Client: The target is a CaiF/GrlA family transcriptional regulator from Klebsiella.

Target sequence: MQKPSKKPQPYKLPSEIEGTPYENAPLYLAVAYWAYLQKKAVTVSDVRKSFGISFRRASDLLEYLTEQGSKVVSAECFLLPQPTGCRLKRRAWRVSSLDNSFL

Starting minibinder: GKEELKEAMIQMIEVAADEQDGGFEILAKNENPEKIVEKLIKESKTPEELLKKFKKLLKKYDDEQYSDEEFDRYNKFYLDDLFEVIKKYFAQQ

This is the structural model for those sequences.
Amino acid sequence: MQKPSKKPQPYKLPSEIEGTPYENAPLYLAVAYWAYLQKKAVTVSDVRKSFGISFRRASDLLEYLTEQGSKVVSAECFLLPQPTGCRLKRRAWRVSSLDNSFL
Amino acid sequence: GKEELKEAMIQMIEVAADEQDGGFEILAKNENPEKIVEKLIKESKTPEELLKKFKKLLKKYDDEQYSDEEFDRYNKFYLDDLFEVIKKYFAQQ
Repeated sequence: MQKPSKKPQPYKLPSEIEGTPYENAPLYLAVAYWAYLQKKAVTVSDVRKSFGISFRRASDLLEYLTEQGSKVVSAECFLLPQPTGCRLKRRAWRVSSLDNSFL
Repeated sequence: GKEELKEAMIQMIEVAADEQDGGFEILAKNENPEKIVEKLIKESKTPEELLKKFKKLLKKYDDEQYSDEEFDRYNKFYLDDLFEVIKKYFAQQ
């Protein structure tokens, strides 16, 4: 928590977001921009750790990107290939673009 | 076989530990998950019974304190994959 603001719930911002227009954007947009900057697919775990939020919250944010957030975010959810011997697959999201005209 | 099922259940525990940390790391690293899952398999007569017991185990270590409905919603993808392995095991018995 850096200062009293419109963000009442504590979370941390990855350094890549600080100083950008997304620093004060709604959290789902900050997550989308952060994911975009990774230039690779990200998992719920990646968002949870980078933003210091719960698994539930991170899952909801990423699912939102491909649902109602799709009007301003181009994102795709798919299954990550797994290493040999691991049969479970993990969902991952790649954000390819954002419409930032509203900023 | 049984070893494939044990491996799948242990992998689910490991995925939960990696994705959610907290109590799942305790289950994965500080408990004996192989012995635990083997006991659950032995105690279960149907795929549905094993899945129910396994979900109960996972919820015990769930720091998010999900309701049953929330737990299923947020873990459905992994539980569905696991359930196919469970069903395969019981079909071979």

All structures and binding effects here are computed predictions, not measurements.

For the first round, is this binder improved by E19K/Y74Q?

Consultant: It appears not; predicted binding worsens. Binder E19 forms a salt bridge with target R90, while Y74 lies against target R56, S59 and D60 and hydrogen bonds to D60. The variant has no reliable modelled placement. Charge repulsion or the missing ring could be responsible, and the start remains the working design.

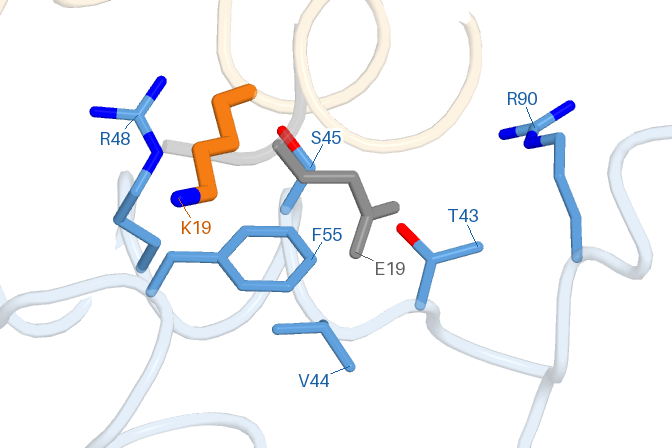
E19K near target R48, F55 and R90, with the old side chain gray, the new one orange and target residues blue. The close-ups each come from a single predicted structure, whose polar contacts are dashed; the description keeps to bonds found in a majority of the models.

Client: Is the K88E variant predicted to be the better binder?

Consultant: Yes, predicted far better. Binder K88 has no stable partner, whereas glutamate forms a salt bridge with target R87. Binder D81 also gains one with target K89. An acid plausibly suits this positively charged loop, and K88E enters the working design.

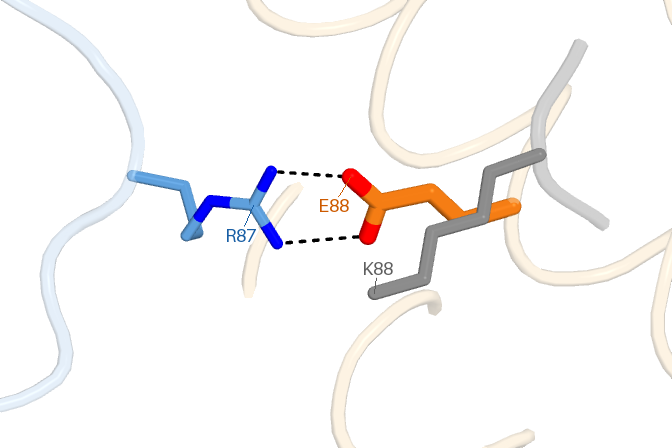
K88E beside target R87.

Client: What's the likely effect of D18N/Y74H?

Consultant: Likely a large loss in predicted binding. Asparagine removes the charge that pairs binder D18 with target R90, and histidine offers a smaller ring to the target helix around R56. No dependable complex emerges, so either explanation is an inference.

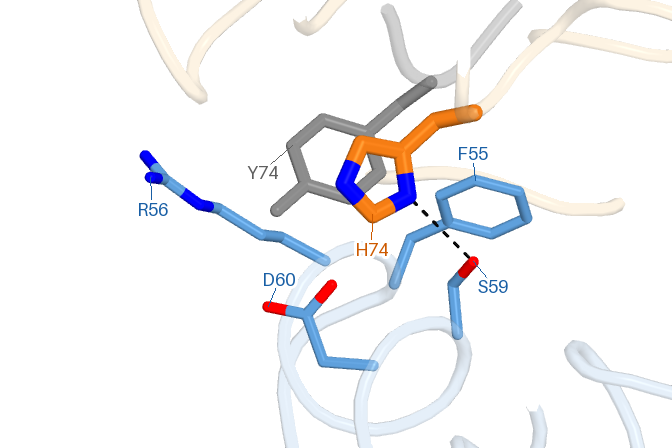
Y74H with target F55, R56, S59 and D60.

Client: Suppose M12F is introduced. What happens to predicted binding?

Consultant: Probably little change at all. Methionine and phenylalanine both rest on target L88, one hydrophobic contact replacing another. Binder D18 gains links to target S45 and K49 without evident benefit, so the working design stays as it is.

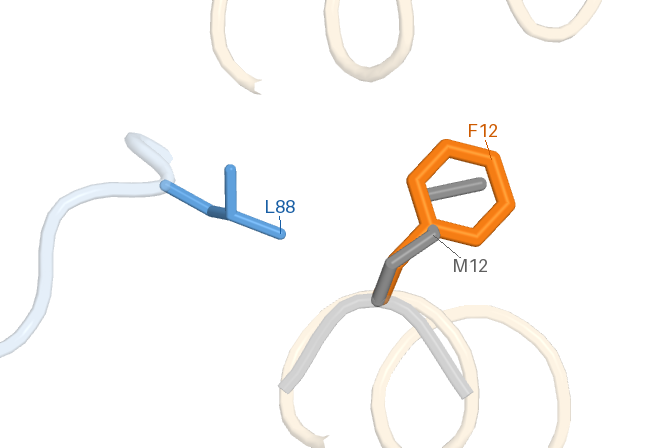
M12F beside target L88.

Client: How should E88L rank against the working design?

Consultant: Far below it in predicted binding. Leucine cannot keep the salt bridge to target R87, and the bridges from binder E4 to R87 and binder D81 to target K89 also go. This suggests that the acid itself helps, beyond the removal of the original lysine.

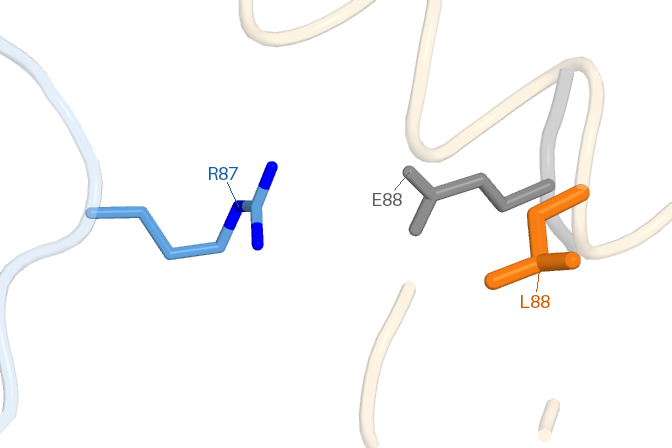
E88L beside target R87.

Client: Would Y78D/L82F be expected to bind less well?

Consultant: Yes, much weaker binding is predicted. Binder Y78 lies against target R90, and L82 only grazes target L88. The variant cannot be placed with confidence. Aspartate may sacrifice useful ring packing, or phenylalanine may crowd its surroundings.

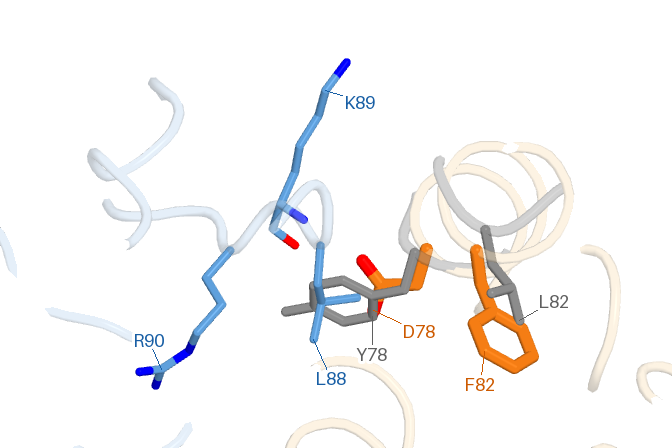
Y78D/L82F with target L88, K89 and R90.

Client: Is the binder improved by E19D?

Consultant: It appears not; predicted binding hardly changes. The shorter acid loses a hydrogen bond to the backbone of target S45 but keeps its contacts with target R48, F55 and R90. Either acid seems to fit.

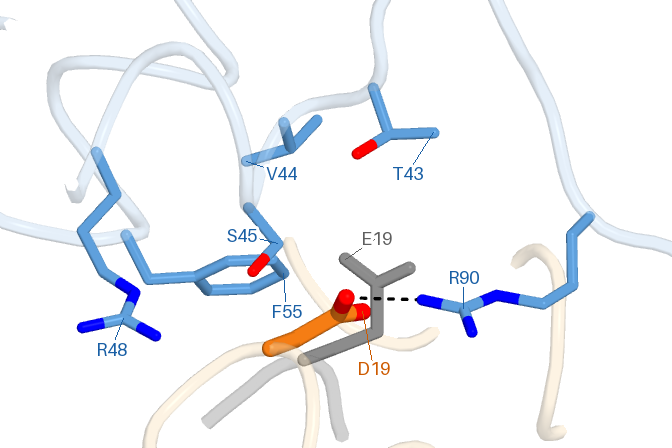
E19D with target S45, R48, F55 and R90.

Client: Is V15I/D81A predicted to be the better binder?

Consultant: Yes, predicted better. Binder V15 touches target R90, and the larger isoleucine reaches target L88 as well. Alanine gives up D81's salt bridge and hydrogen bond to target K89, while binder E19 loses its bridge to R90. Added hydrophobic packing may outweigh those losses, though neither substitution is tested alone. Both join K88E in the working design.

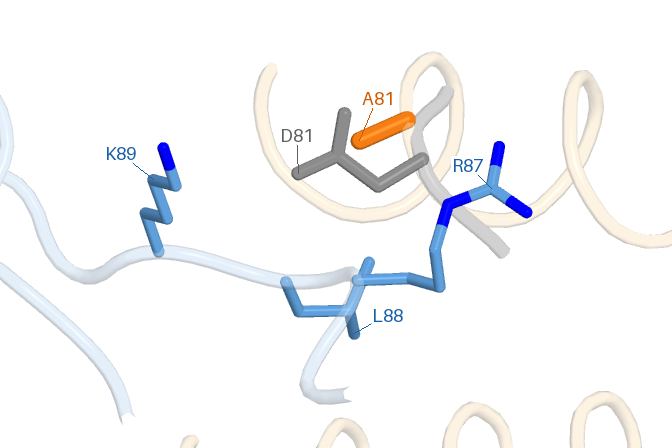
D81A with target R87, L88 and K89.

Client: What's the likely effect of E7R/F77W?

Consultant: Likely a loss in modelled binding. Binder E7 only brushes target G85, and arginine finds no lasting partner. F77 sits against target L79 and R91, but tryptophan keeps only R91. The bigger ring may fit poorly, or the added positive charge may be unwelcome near the basic loop.

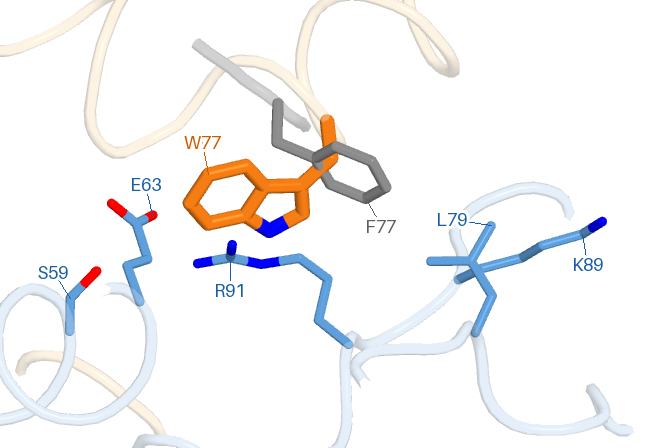
F77W with target L79, K89 and R91.

Client: Suppose E19R/Y78A is introduced. What happens?

Consultant: Predicted binding weakens sharply. In the working design, E19 touches target V44 and F55, while Y78 rests on target R90 and hydrogen bonds to the backbone of R91. The variant's placement is uncertain, but adding an arginine near target R48 and stripping away a ring could both hurt.

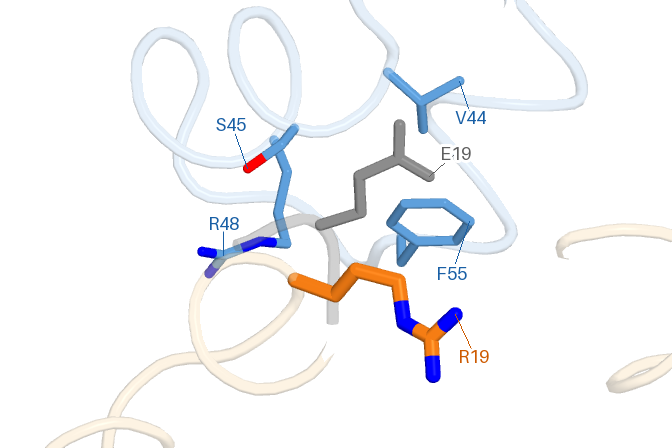
E19R with target V44, S45, R48 and F55.

Client: Where should D18Y/Q20R rank against the working design?

Consultant: Far below it, by prediction. Tyrosine still touches target S45 and R90 but loses binder D18's salt bridges to target K49 and R90. Binder position 20 contacts target F55 either way. The lost charge pairing is a plausible cause, although the added arginine may contribute.

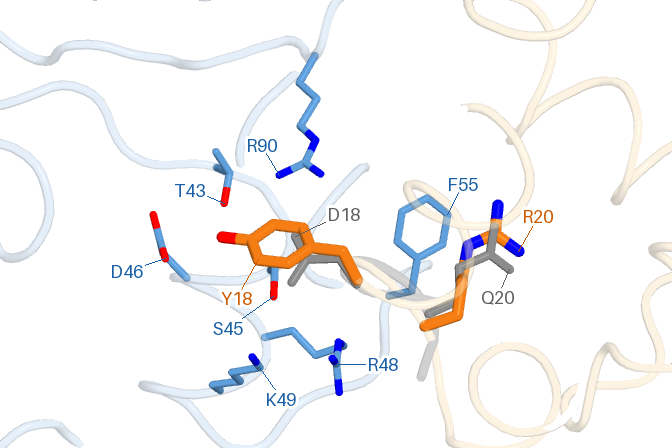
D18Y/Q20R with target S45, K49, F55 and R90.

Client: Would R73H/Y74N be expected to bind less well?

Consultant: Yes, weaker binding is predicted. Histidine drops binder R73's salt bridges to target D60 and E63. Asparagine keeps only target F55, whereas Y74 also covers R56, S59 and D60. The smaller side chains seem to leave this target helix less well covered.

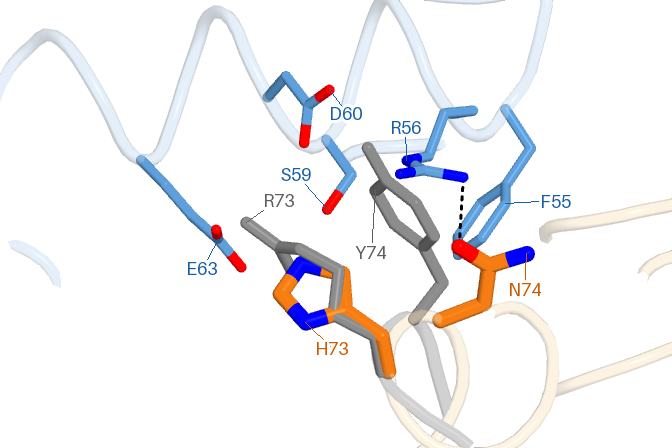
R73H/Y74N with target F55, R56, S59, D60 and E63.

Client: Is the binder improved by F77K?

Consultant: It appears not; predicted binding worsens greatly, and no trustworthy bound arrangement remains. Binder F77 lies against target L79 and R91. Lysine removes that hydrophobic ring and brings positive charge near an arginine, both plausible penalties. Here a single substitution accounts for the loss.

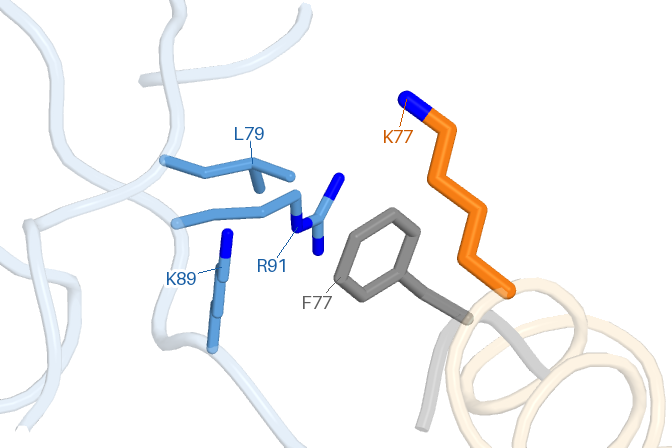
F77K, laid onto the earlier design's pose, with target L79, K89 and R91.

Client: Is Y78F/E88R predicted to be the better binder?

Consultant: No, predicted far worse. Phenylalanine stays against target R90 but lacks the hydroxyl that bonds to the backbone of R91. Arginine loses the salt bridge to target R87. That echoes E88L, though the hydroxyl's share cannot be separated out.

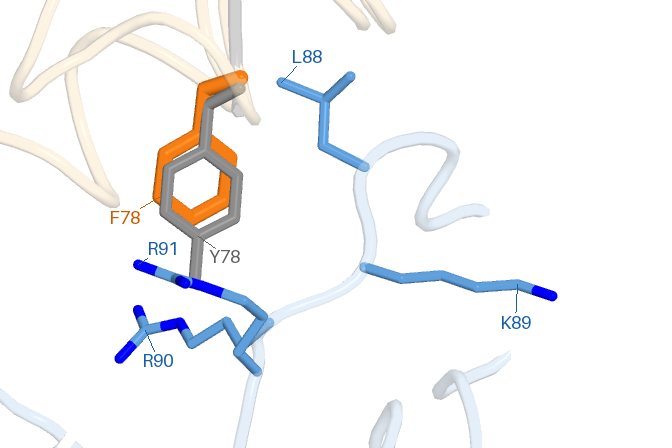
Y78F with target R90 and R91.

Client: What's the likely effect of R73K?

Consultant: Likely no real change in computed binding, even though lysine loses the salt bridges to target D60 and E63. Those bridges appear dispensable, which points toward Y74N as the costlier part of R73H/Y74N without proving it. The working design keeps R73.

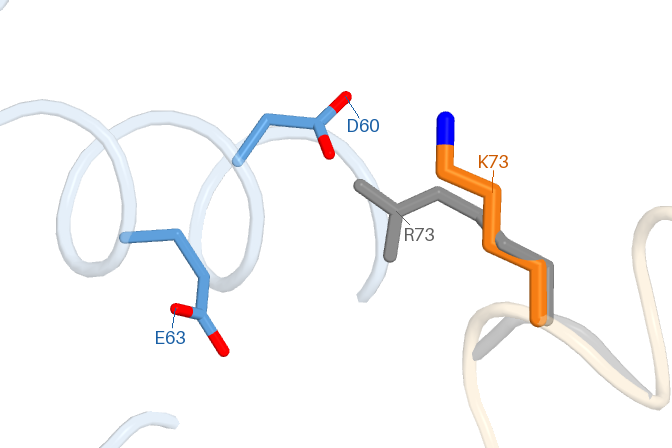
R73K with target D60 and E63.

Client: Suppose A8E/Q11E is introduced. What happens to predicted binding?

Consultant: Probably little change. Binder A8 scarcely reaches target L88, but E8 hydrogen bonds to the backbone of target R87 and L88. Position 11 gives up those same bonds for a salt bridge with target R90, and binder E4 loses R87. The gains and losses may cancel, and neither substitution is kept.

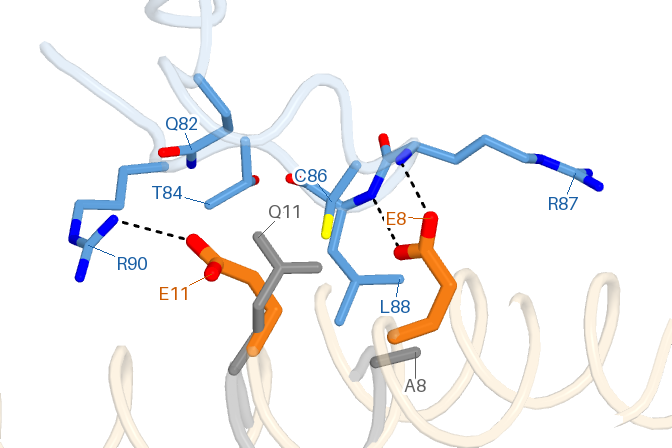
A8E/Q11E with target C86, R87, L88 and R90.

Client: How should Y74E/F77Q rank against the working design?

Consultant: Far below it in predicted binding, with no convincing placement. Binder Y74 loses the ring that covers the target helix, and F77 loses the one against target L79 and R91. Flexible polar chains probably replace that packing poorly, and the glutamate may also repel target D60.

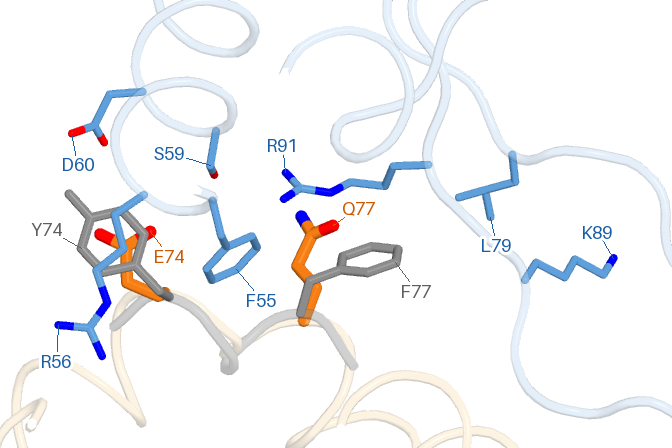
Y74E/F77Q, laid onto the earlier design's pose, with target R56, D60, L79 and R91.

Client: Would M12F/Y66F be expected to bind less well?

Consultant: No; better binding is predicted. Binder M12 now only skims target L88, and phenylalanine settles against it. In the binder's loop, Y66 touches target R56, while F66 also meets target F55. M12F alone makes little difference in its earlier round, which hints at Y66F, but the background differs, so the credit stays with the pair. Both are kept.

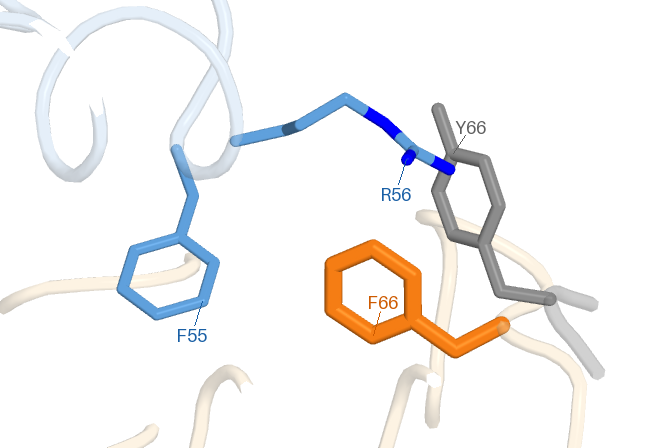
Y66F with target F55 and R56.

Client: Which design ranks highest overall?

Consultant: The one carrying M12F/V15I/Y66F/D81A/K88E. It is predicted to bind far better than the start, with a confidently modelled interface.

Final sequence: GKEELKEAMIQFIEIAADEQDGGFEILAKNENPEKIVEKLIKESKTPEELLKKFKKLLKKYDDEQFSDEEFDRYNKFYLDALFEVIKEYFAQQ

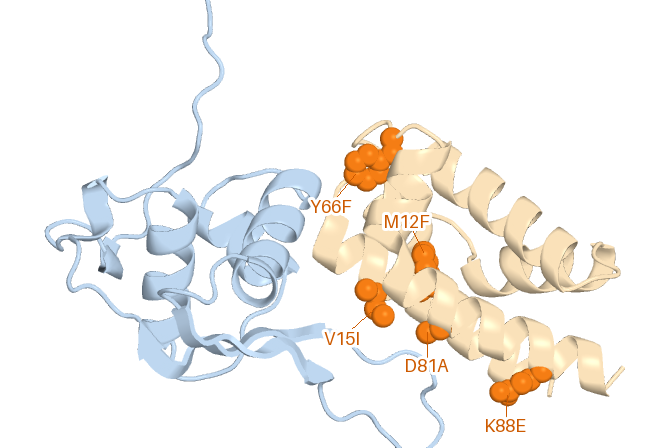
The whole final complex, with the target pale blue, the binder pale orange and side chains that differ from the start as orange spheres.

Client: What does this target want from a binder?

Consultant: The predictions favor acids facing its basic residues. The clearest case is binder E88 against target R87. Binder D18 pairs with target K49 and R90, though its support comes from paired substitutions, and binder position 19 accepts either acid.

They also favor aromatic rings along the binder's fifth helix: F77 against target L79 and R91 and, on less direct evidence, Y74 across the target helix from F55 to D60 and Y78 on target R90. Hydrophobic F12 and I15 against target L88, and F66 against target F55 and R56, belong to favorable pairs. Some salt bridges appear expendable, including those of binder R73 and D81.

The predictions argue against positive charge at binder positions 19, 77 and 88, against removing the acid at 18 or 88, and against small or more polar replacements at 74, 77 and 78. Even a larger ring at 77 appears in a losing pair, so phenylalanine is the favored choice there.